The target is a UPF0102 family protein from a gammaproteobacterium, and the binder is a nanobody of 122 residues. Nothing here was measured in a laboratory: the structures were computed, and each effect was called from a structure prediction model's own rating of the interface. Whether any of these designs binds in reality is unknown.

Target sequence: MSREKGQIVEQQVQTWLQQRGLTPVAHNFHCRLGELDLVMQQRNELVFIEVKYRQTPGFGGAIAAVTQTKQRRLRQTAALFLQQRDWNDRPCRFDVVTVVGDRIDWIQNAF

Starting nanobody sequence: QVQLQESGGGLVQPGGSLRLSCSASGSISSSIALGWYRQALGKQRELVANILDEDIIFYIDSVKGRFTISRDNAKNMVYLQMNSLKPEDTAVYFCNAILPPSRRRPERINYWGQGTQVTVSS

This is the structural model for those sequences.
Amino acid sequence: MSREKGQIVEQQVQTWLQQRGLTPVAHNFHCRLGELDLVMQQRNELVFIEVKYRQTPGFGGAIAAVTQTKQRRLRQTAALFLQQRDWNDRPCRFDVVTVVGDRIDWIQNAF
Amino acid sequence: QVQLQESGGGLVQPGGSLRLSCSASGSISSSIALGWYRQALGKQRELVANILDEDIIFYIDSVKGRFTISRDNAKNMVYLQMNSLKPEDTAVYFCNAILPPSRRRPERINYWGQGTQVTVSS
């Protein structure tokens, strides 16, 4: 899956979540610890969103859950994101959005 | 180089249907996204629908269930079937193609059509 296709899917998910009351904060945050796909806000809560979409069928064919290793890296990356902005006391959560065809599933508080 | 030309716009009563077509003068088979945007008078252009491949299709909420995007790579065509039209759908509709970066053009390229007017009025 090309980086360009992934960026388009992430932008579509951002639009979809905006229609559901979230507002954008950041996208494609990158540091040495890892990456955050989307950072959005719902009311007073920061929402870190991992976007997953259709995997190559040769390995399972379904969208896999976020691994424990990936969860740890996402938490570390989010902590750095918060520290850089002096937002350590803000409530936050991690969501997962999965995309298959025209179906989008939003799993709030996924980990 | 890709040139896009929309057709199929017009005046229609609420509840009616239109089918928009977009012909491309160059190959779009390698495009990463094909889509339709619309711009109502005095508003910013907004995405209506995108298609990346057979598995990933996106519609904004206001048109989902009423509009259907499709593509025909052999004919270099993209379509938007618009059913149950509402006055709020009145806009100029633009076809869009996004092609991947190349050695000559290192940034991804957006190609736009000239637009076709859709007016939904009693």

Both chains are numbered sequentially, so nanobody positions do not follow an antibody numbering scheme. The site on the target is built mainly from helical residues, R3, E4, K5, Q7, I8, V9, Q11, Q12, T15, W16, Q19 and R20. Strand residues Y53, V99 and I104 and loop residues Q55, G101 and D102 complete it. It is a mixed surface, with greasy patches at I8 and W16 set among charged and amide side chains. In the starting model, binder L52 and F58 in CDR2 covered K5, I8, Q12, T15, W16 and I104 of the target, while binder D53 and D61 formed salt bridges with target K5 and R20. I32 in CDR1 and I98 in CDR3 both rested against target I8, and P101 in CDR3 against target E4.

The first variant carried I56V in CDR2 and I98Q in CDR3. Together they were predicted to destabilize the complex, and the starting design remained the working design. I56 had made only slight contact with the target, around K5, V9, Q12, Y53, V99 and G101; the shorter V56 kept a similarly light touch on fewer residues. I98 had packed against target I8, whereas Q98 only grazed it. A polar side chain is probably a poorer partner for that greasy residue, although the pair does not show which substitution mattered more.

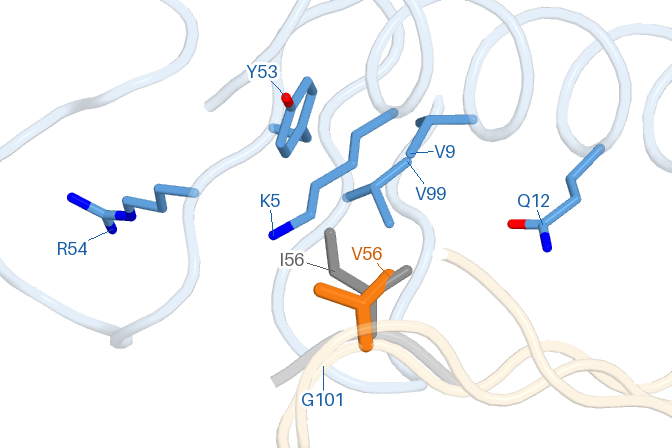
Close-up of I56V with target residues K5, V9, Q12, Y53, R54, V99 and G101; the old side chain is gray, the new one orange and the target's residues blue. Each close-up shows one of several predicted models, with close polar atoms joined by dashes; the text follows the consensus of the predictions, so the two can differ.

The next variant changed two neighbors in CDR1, I32V and A33V. Predicted binding was essentially unchanged, so the working design was kept. The model nevertheless placed the nanobody differently: I32 lost its packing on target E4 and I8, V32 found no lasting partner, and V33 packed on target A79 and L80, away from the original site. The similar result therefore says little about how well valine would serve at either position in the original pose.

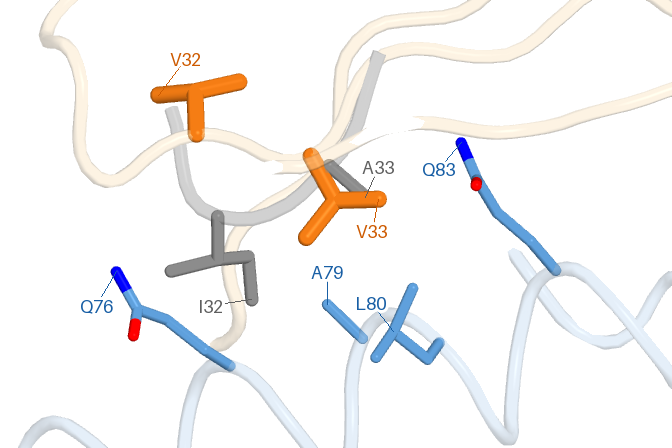
Close-up of A33V and I32V, with the old binder laid onto the new pose and target residues Q76, A79, L80 and Q83 drawn.

D55L and I56Q, both in CDR2, were then introduced together. This variant outperformed the working design in silico and replaced it. D55 had contributed a hydrogen bond between its backbone and that of target G101; L55 instead packed on target Q55. Q56 gained a hydrogen bond to target Q12, where I56 had made only light contact, and binder N50 also began to hydrogen-bond to Q12. Hydrogen bonds from binder I57 and K64 to the target were lost. An amide at position 56 plausibly suits the amide of Q12, but the credit cannot be divided between the two substitutions.

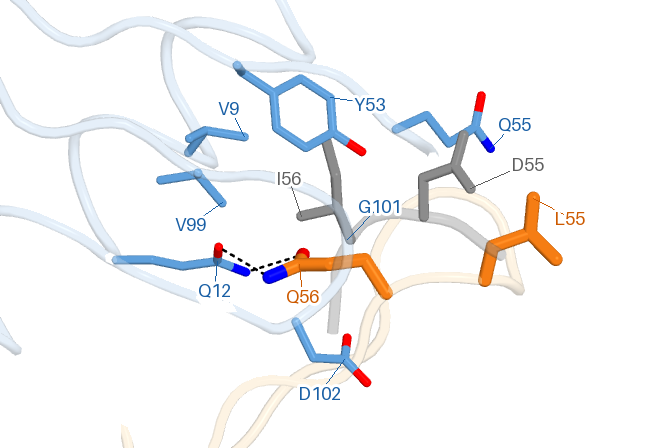
Close-up of I56Q and D55L with target residues V9, Q12, Y53, Q55, V99, G101 and D102.

L52D and F58V altered two of the hydrophobic contacts in CDR2. The calculation strongly disfavored the combination, which was not carried forward. In the working design, L52 packed on target K5 and I8, and F58 on Q12, T15, W16 and I104. With both replaced, the model no longer placed the nanobody with confidence, so the new contacts cannot be read. Putting a charge in place of L52 and a smaller side chain in place of F58 probably cost hydrophobic contact, but their separate effects remain unknown.

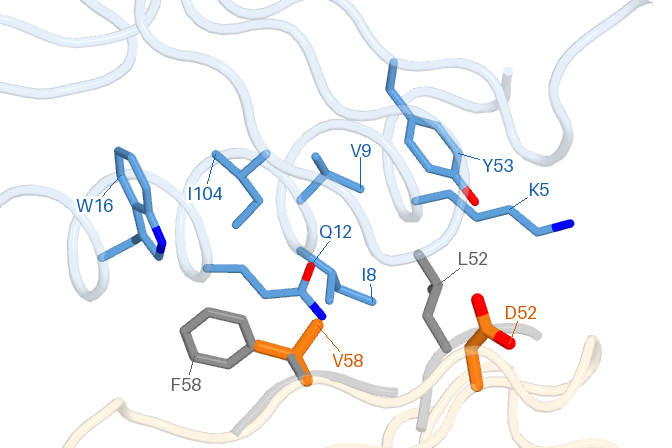
Close-up of F58V and L52D, with the variant laid onto the earlier design's pose and target residues K5, I8, V9, Q12, W16, Y53 and I104 drawn.

E54D in CDR2 was paired with P106G in CDR3. The pair was predicted to stabilize the complex and became part of the working design. E54 had no lasting contact with the target, but the shorter D54 formed a salt bridge with target K5, hydrogen-bonded to Y53 and Q55, and packed on Q55. Neither P106 nor G106 held a steady contact. The visible gain thus lies at position 54, where a negative charge now met a positive one, though a contribution from G106 cannot be excluded.

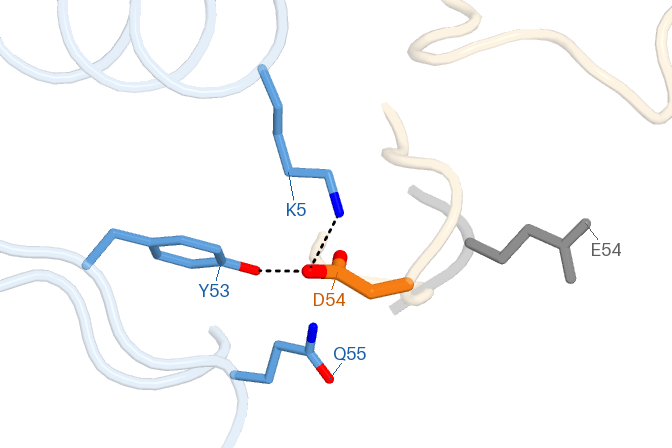
Close-up of E54D, with the old binder laid onto the new pose and target residues K5, Y53 and Q55 drawn.

Q56H was tested alone. It was computed to be highly unfavorable, and Q56 was retained. The contacts do not explain the size of this drop: H56 still hydrogen-bonded to target Q12 and packed on Y53, and it even added a hydrogen bond to the backbone of G101, where Q56 had packed.

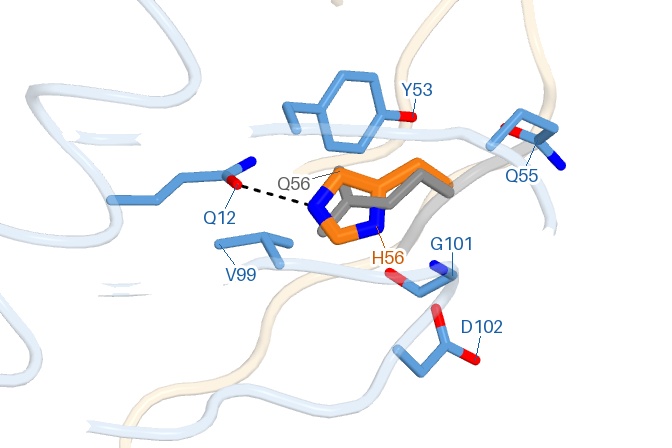
Close-up of Q56H with target residues Q12, Y53, Q55, V99, G101 and D102.

P101S, a single substitution in CDR3, came next. Predicted binding was improved, and S101 was carried forward. The immediate contact was actually lost, since P101 had packed on target E4 and S101 held nothing steadily. Other binder residues made up for it: G106 formed a backbone hydrogen bond to E4, R108 packed on E4, and D54 added packing on K5. The benefit may therefore be indirect, with R108 placing a positive charge beside the negative E4.

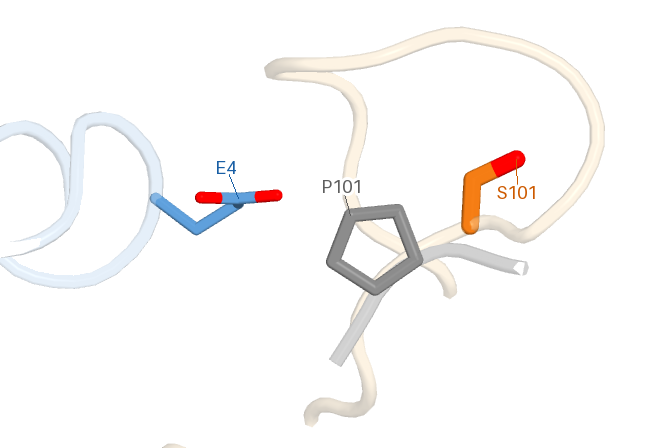
Close-up of P101S with target residue E4.

D54E and I109L were combined in the following variant. It underperformed the working design in silico and was set aside. D54 had by now held target K5 by salt bridge and packing, and had also bonded to Y53 and Q55; E54 kept no steady contact. I109 touched nothing before the change, and neither did L109. Elsewhere, D53 gained a hydrogen bond to target Q55, but binder I57 and G106 lost backbone hydrogen bonds and R108 lost its packing on I8. Glutamate has the same charge as aspartate, so its extra length is the likelier problem, with I109L a possible contributor.

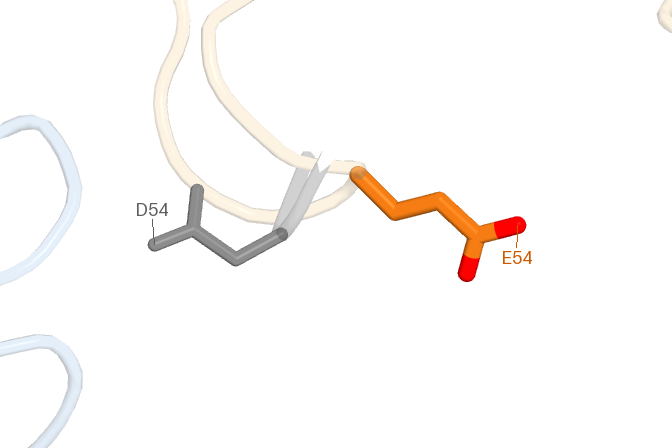
Close-up of D54E, with the old binder laid onto the new pose and no target residue close enough to be drawn.

D54M was joined with G106N. The two were predicted to destabilize the complex strongly, leaving the working design in place. M54 made no steady contact, so the salt bridge and hydrogen bonds of D54 disappeared, while N106 only brushed target E4 in place of the backbone hydrogen bond made by G106. D53 gained packing on K5, but Q56 lost its packing on Y53 and R108 its packing on I8. An uncharged side chain cannot replace the ionic contact with K5, which probably explains part of the loss.

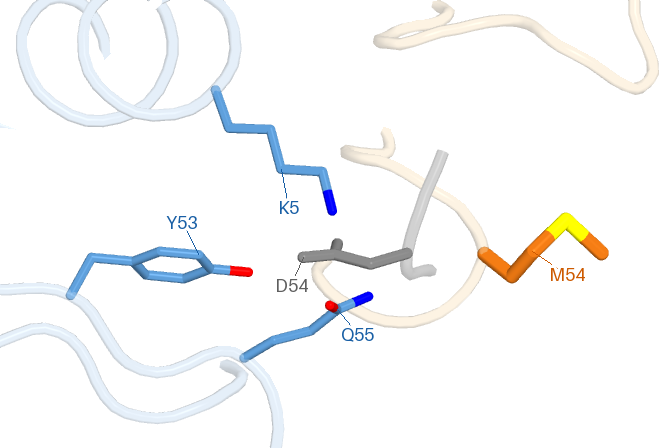
Close-up of D54M with target residues K5, Y53 and Q55.

L52F exchanged one hydrophobic side chain for a larger, aromatic one. On its own it was strongly disfavored by the calculation, and L52 stayed. L52 had packed on target K5 and I8; with F52, no placement of the nanobody could be trusted. Both residues are hydrophobic, so the added bulk is a plausible cause.

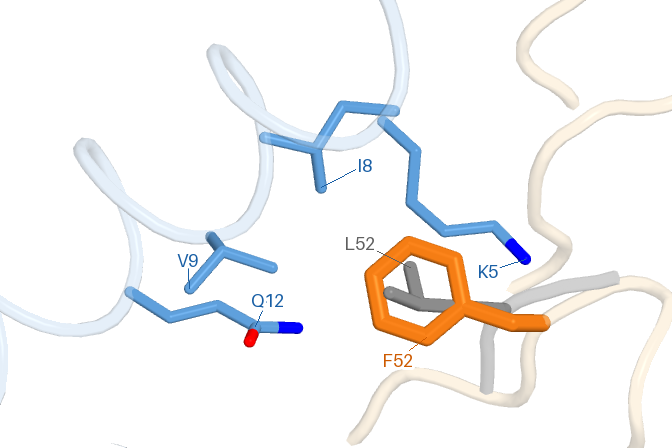
Close-up of L52F with target residues K5, I8, V9 and Q12.

D53Y, also a lone substitution in CDR2, followed. Predicted binding was greatly reduced, and the change was dropped. D53 had formed a salt bridge with target K5, whereas Y53 of the binder packed on M1 and K5 of the target. Packing by I32 and D54 on K5 was lost as well, as was that of Q56 on the target's own Y53. Removing the negative charge facing K5 probably outweighed the new aromatic contact.

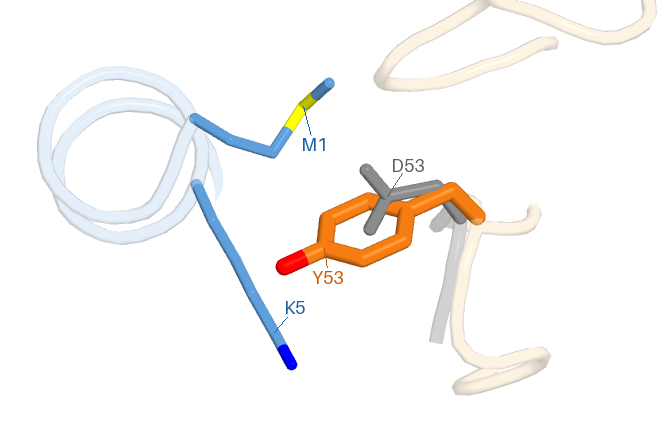
Close-up of D53Y with target residues M1 and K5.

L52F then reappeared, this time with R108P in CDR3. The combination was computed to be highly unfavorable and was rejected. Here F52 did find partners, packing on target K5, I8, V9 and Q12, and Q56 and S101 gained hydrogen bonds. Yet D54 lost its packing on K5 and its hydrogen bonds to Y53 and Q55, and P108 kept only the packing on E4, without the contact with I8 or the hydrogen bond to Q7 that R108 had made. Wider contact by the larger ring evidently did not compensate, and its bulk may have disturbed its surroundings.

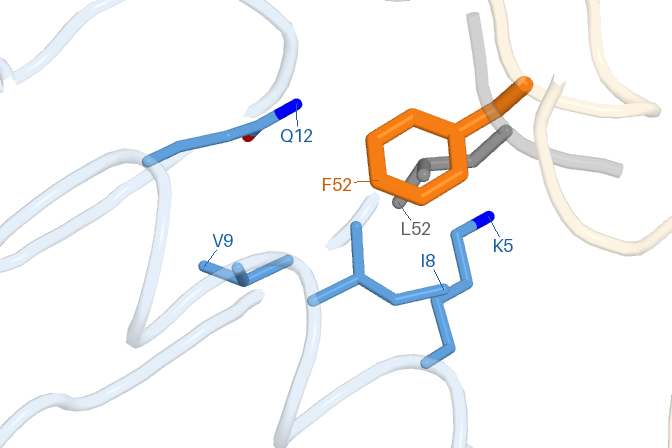
Close-up of L52F with target residues K5, I8, V9 and Q12.

Another pair placed D54E beside G106R. It was predicted to destabilize the complex, so D54 and G106 were kept. E54 again lacked any steady contact, and R106 lightly touched target R3 and E4 instead of forming the backbone hydrogen bond of G106. L55 gained packing on target Q55, while Q56 and I57 lost contacts with G101 and D102. The longer acid again seems to miss the partners that D54 reached, but R106 may share responsibility.

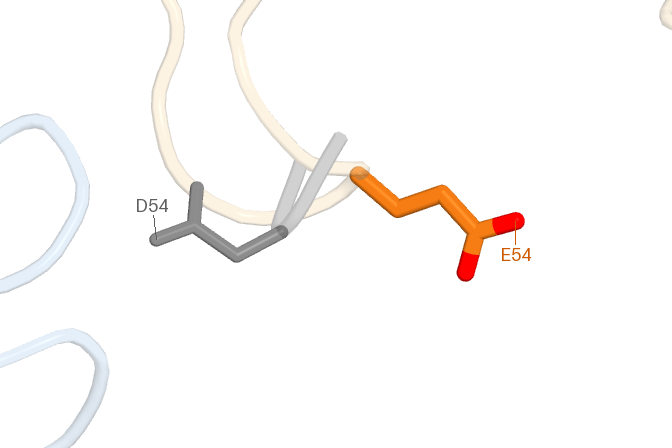
Close-up of D54E, with the old binder laid onto the new pose and no target residue close enough to be drawn.

D54L tested position 54 by itself. The complex was predicted to be strongly destabilized, and the working design stood. L54 had no steady contact, so the salt bridge to target K5 and the bonds to Y53 and Q55 vanished; G106 also lost its hydrogen bond to E4, and R108 its packing on I8. A hydrophobic side chain offers no charge to K5, the simplest explanation for the result.

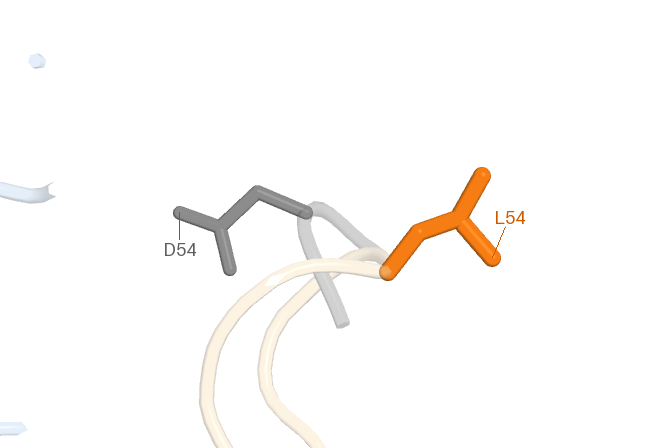
Close-up of D54L, with the old binder laid onto the new pose and no target residue close enough to be drawn.

N50R in CDR2 was introduced with I98T in CDR3. This pair greatly underperformed the working design in silico and was not adopted. N50 had hydrogen-bonded to target Q12, and I98 had packed on I8. No reliable placement was obtained for the variant, so its contacts are unknown. A larger, charged residue at 50 and a more polar one at 98 could each be to blame.

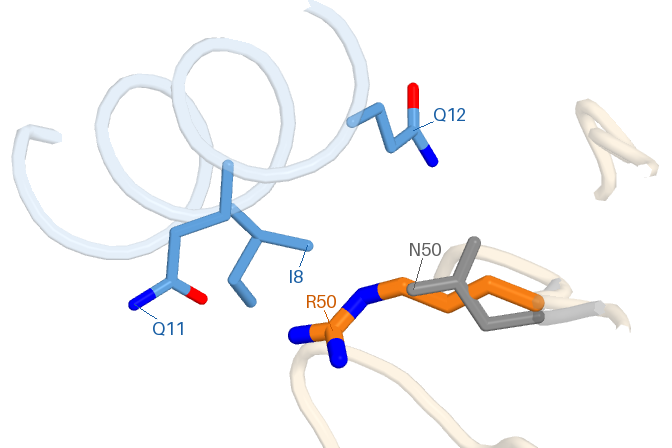
Close-up of N50R, with the variant laid onto the earlier design's pose and target residues I8, Q11 and Q12 drawn.

L52F was also combined with G106S. The calculation strongly disfavored the pair, and neither substitution was kept. The packing of L52 on target K5 and I8 and the backbone hydrogen bond from G106 to E4 could not be traced in the variant, whose placement was uncertain. The bulk of F52 is again a reasonable suspect, while the effect of S106 cannot be separated.

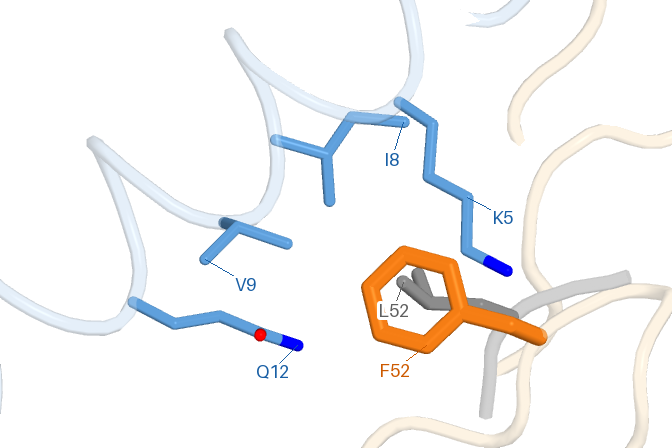
Close-up of L52F with target residues K5, I8, V9 and Q12.

The best design overall was therefore the one reached with P101S. It differed from the start by E54D, D55L, I56Q, P101S and P106G, and its predicted binding was far better than that of the starting nanobody.

Best design sequence: QVQLQESGGGLVQPGGSLRLSCSASGSISSSIALGWYRQALGKQRELVANILDDLQIFYIDSVKGRFTISRDNAKNMVYLQMNSLKPEDTAVYFCNAILPSSRRRGERINYWGQGTQVTVSS

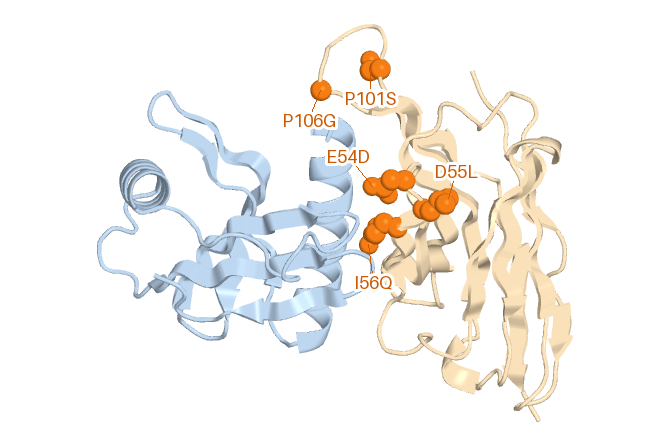
The whole final complex, with the target in pale blue, the binder in pale orange and the side chains that differ from the start shown as orange spheres.

The predictions favor a binder that meets this target mainly through CDR2. Target K5 calls for negative charge: D53 and D54 both formed salt bridges with it, and losing either acid in a single substitution was computed to be very costly. Position 54 appears to need a short acid, since glutamate made no steady contact there, although it was always tested alongside another change. Position 52 favors leucine against K5 and I8; phenylalanine was strongly disfavored alone and in both pairs, so extra bulk is best avoided.

At position 56, glutamine is favored, and histidine was a poor substitute for reasons the contacts do not reveal. A large hydrophobic residue at 58, facing W16 and its neighbors, and a hydrophobic one at 98, facing I8, look advisable, but replacements at both were tested only in combination. The same caution applies to keeping N50 near Q12 and R108 near E4, I8 and Q7. In CDR3, serine at 101 was favored by itself, while glycine at 106 is supported only by paired changes. D61, which bridges to R20, was never varied; retaining it is sensible, but its importance remains untested.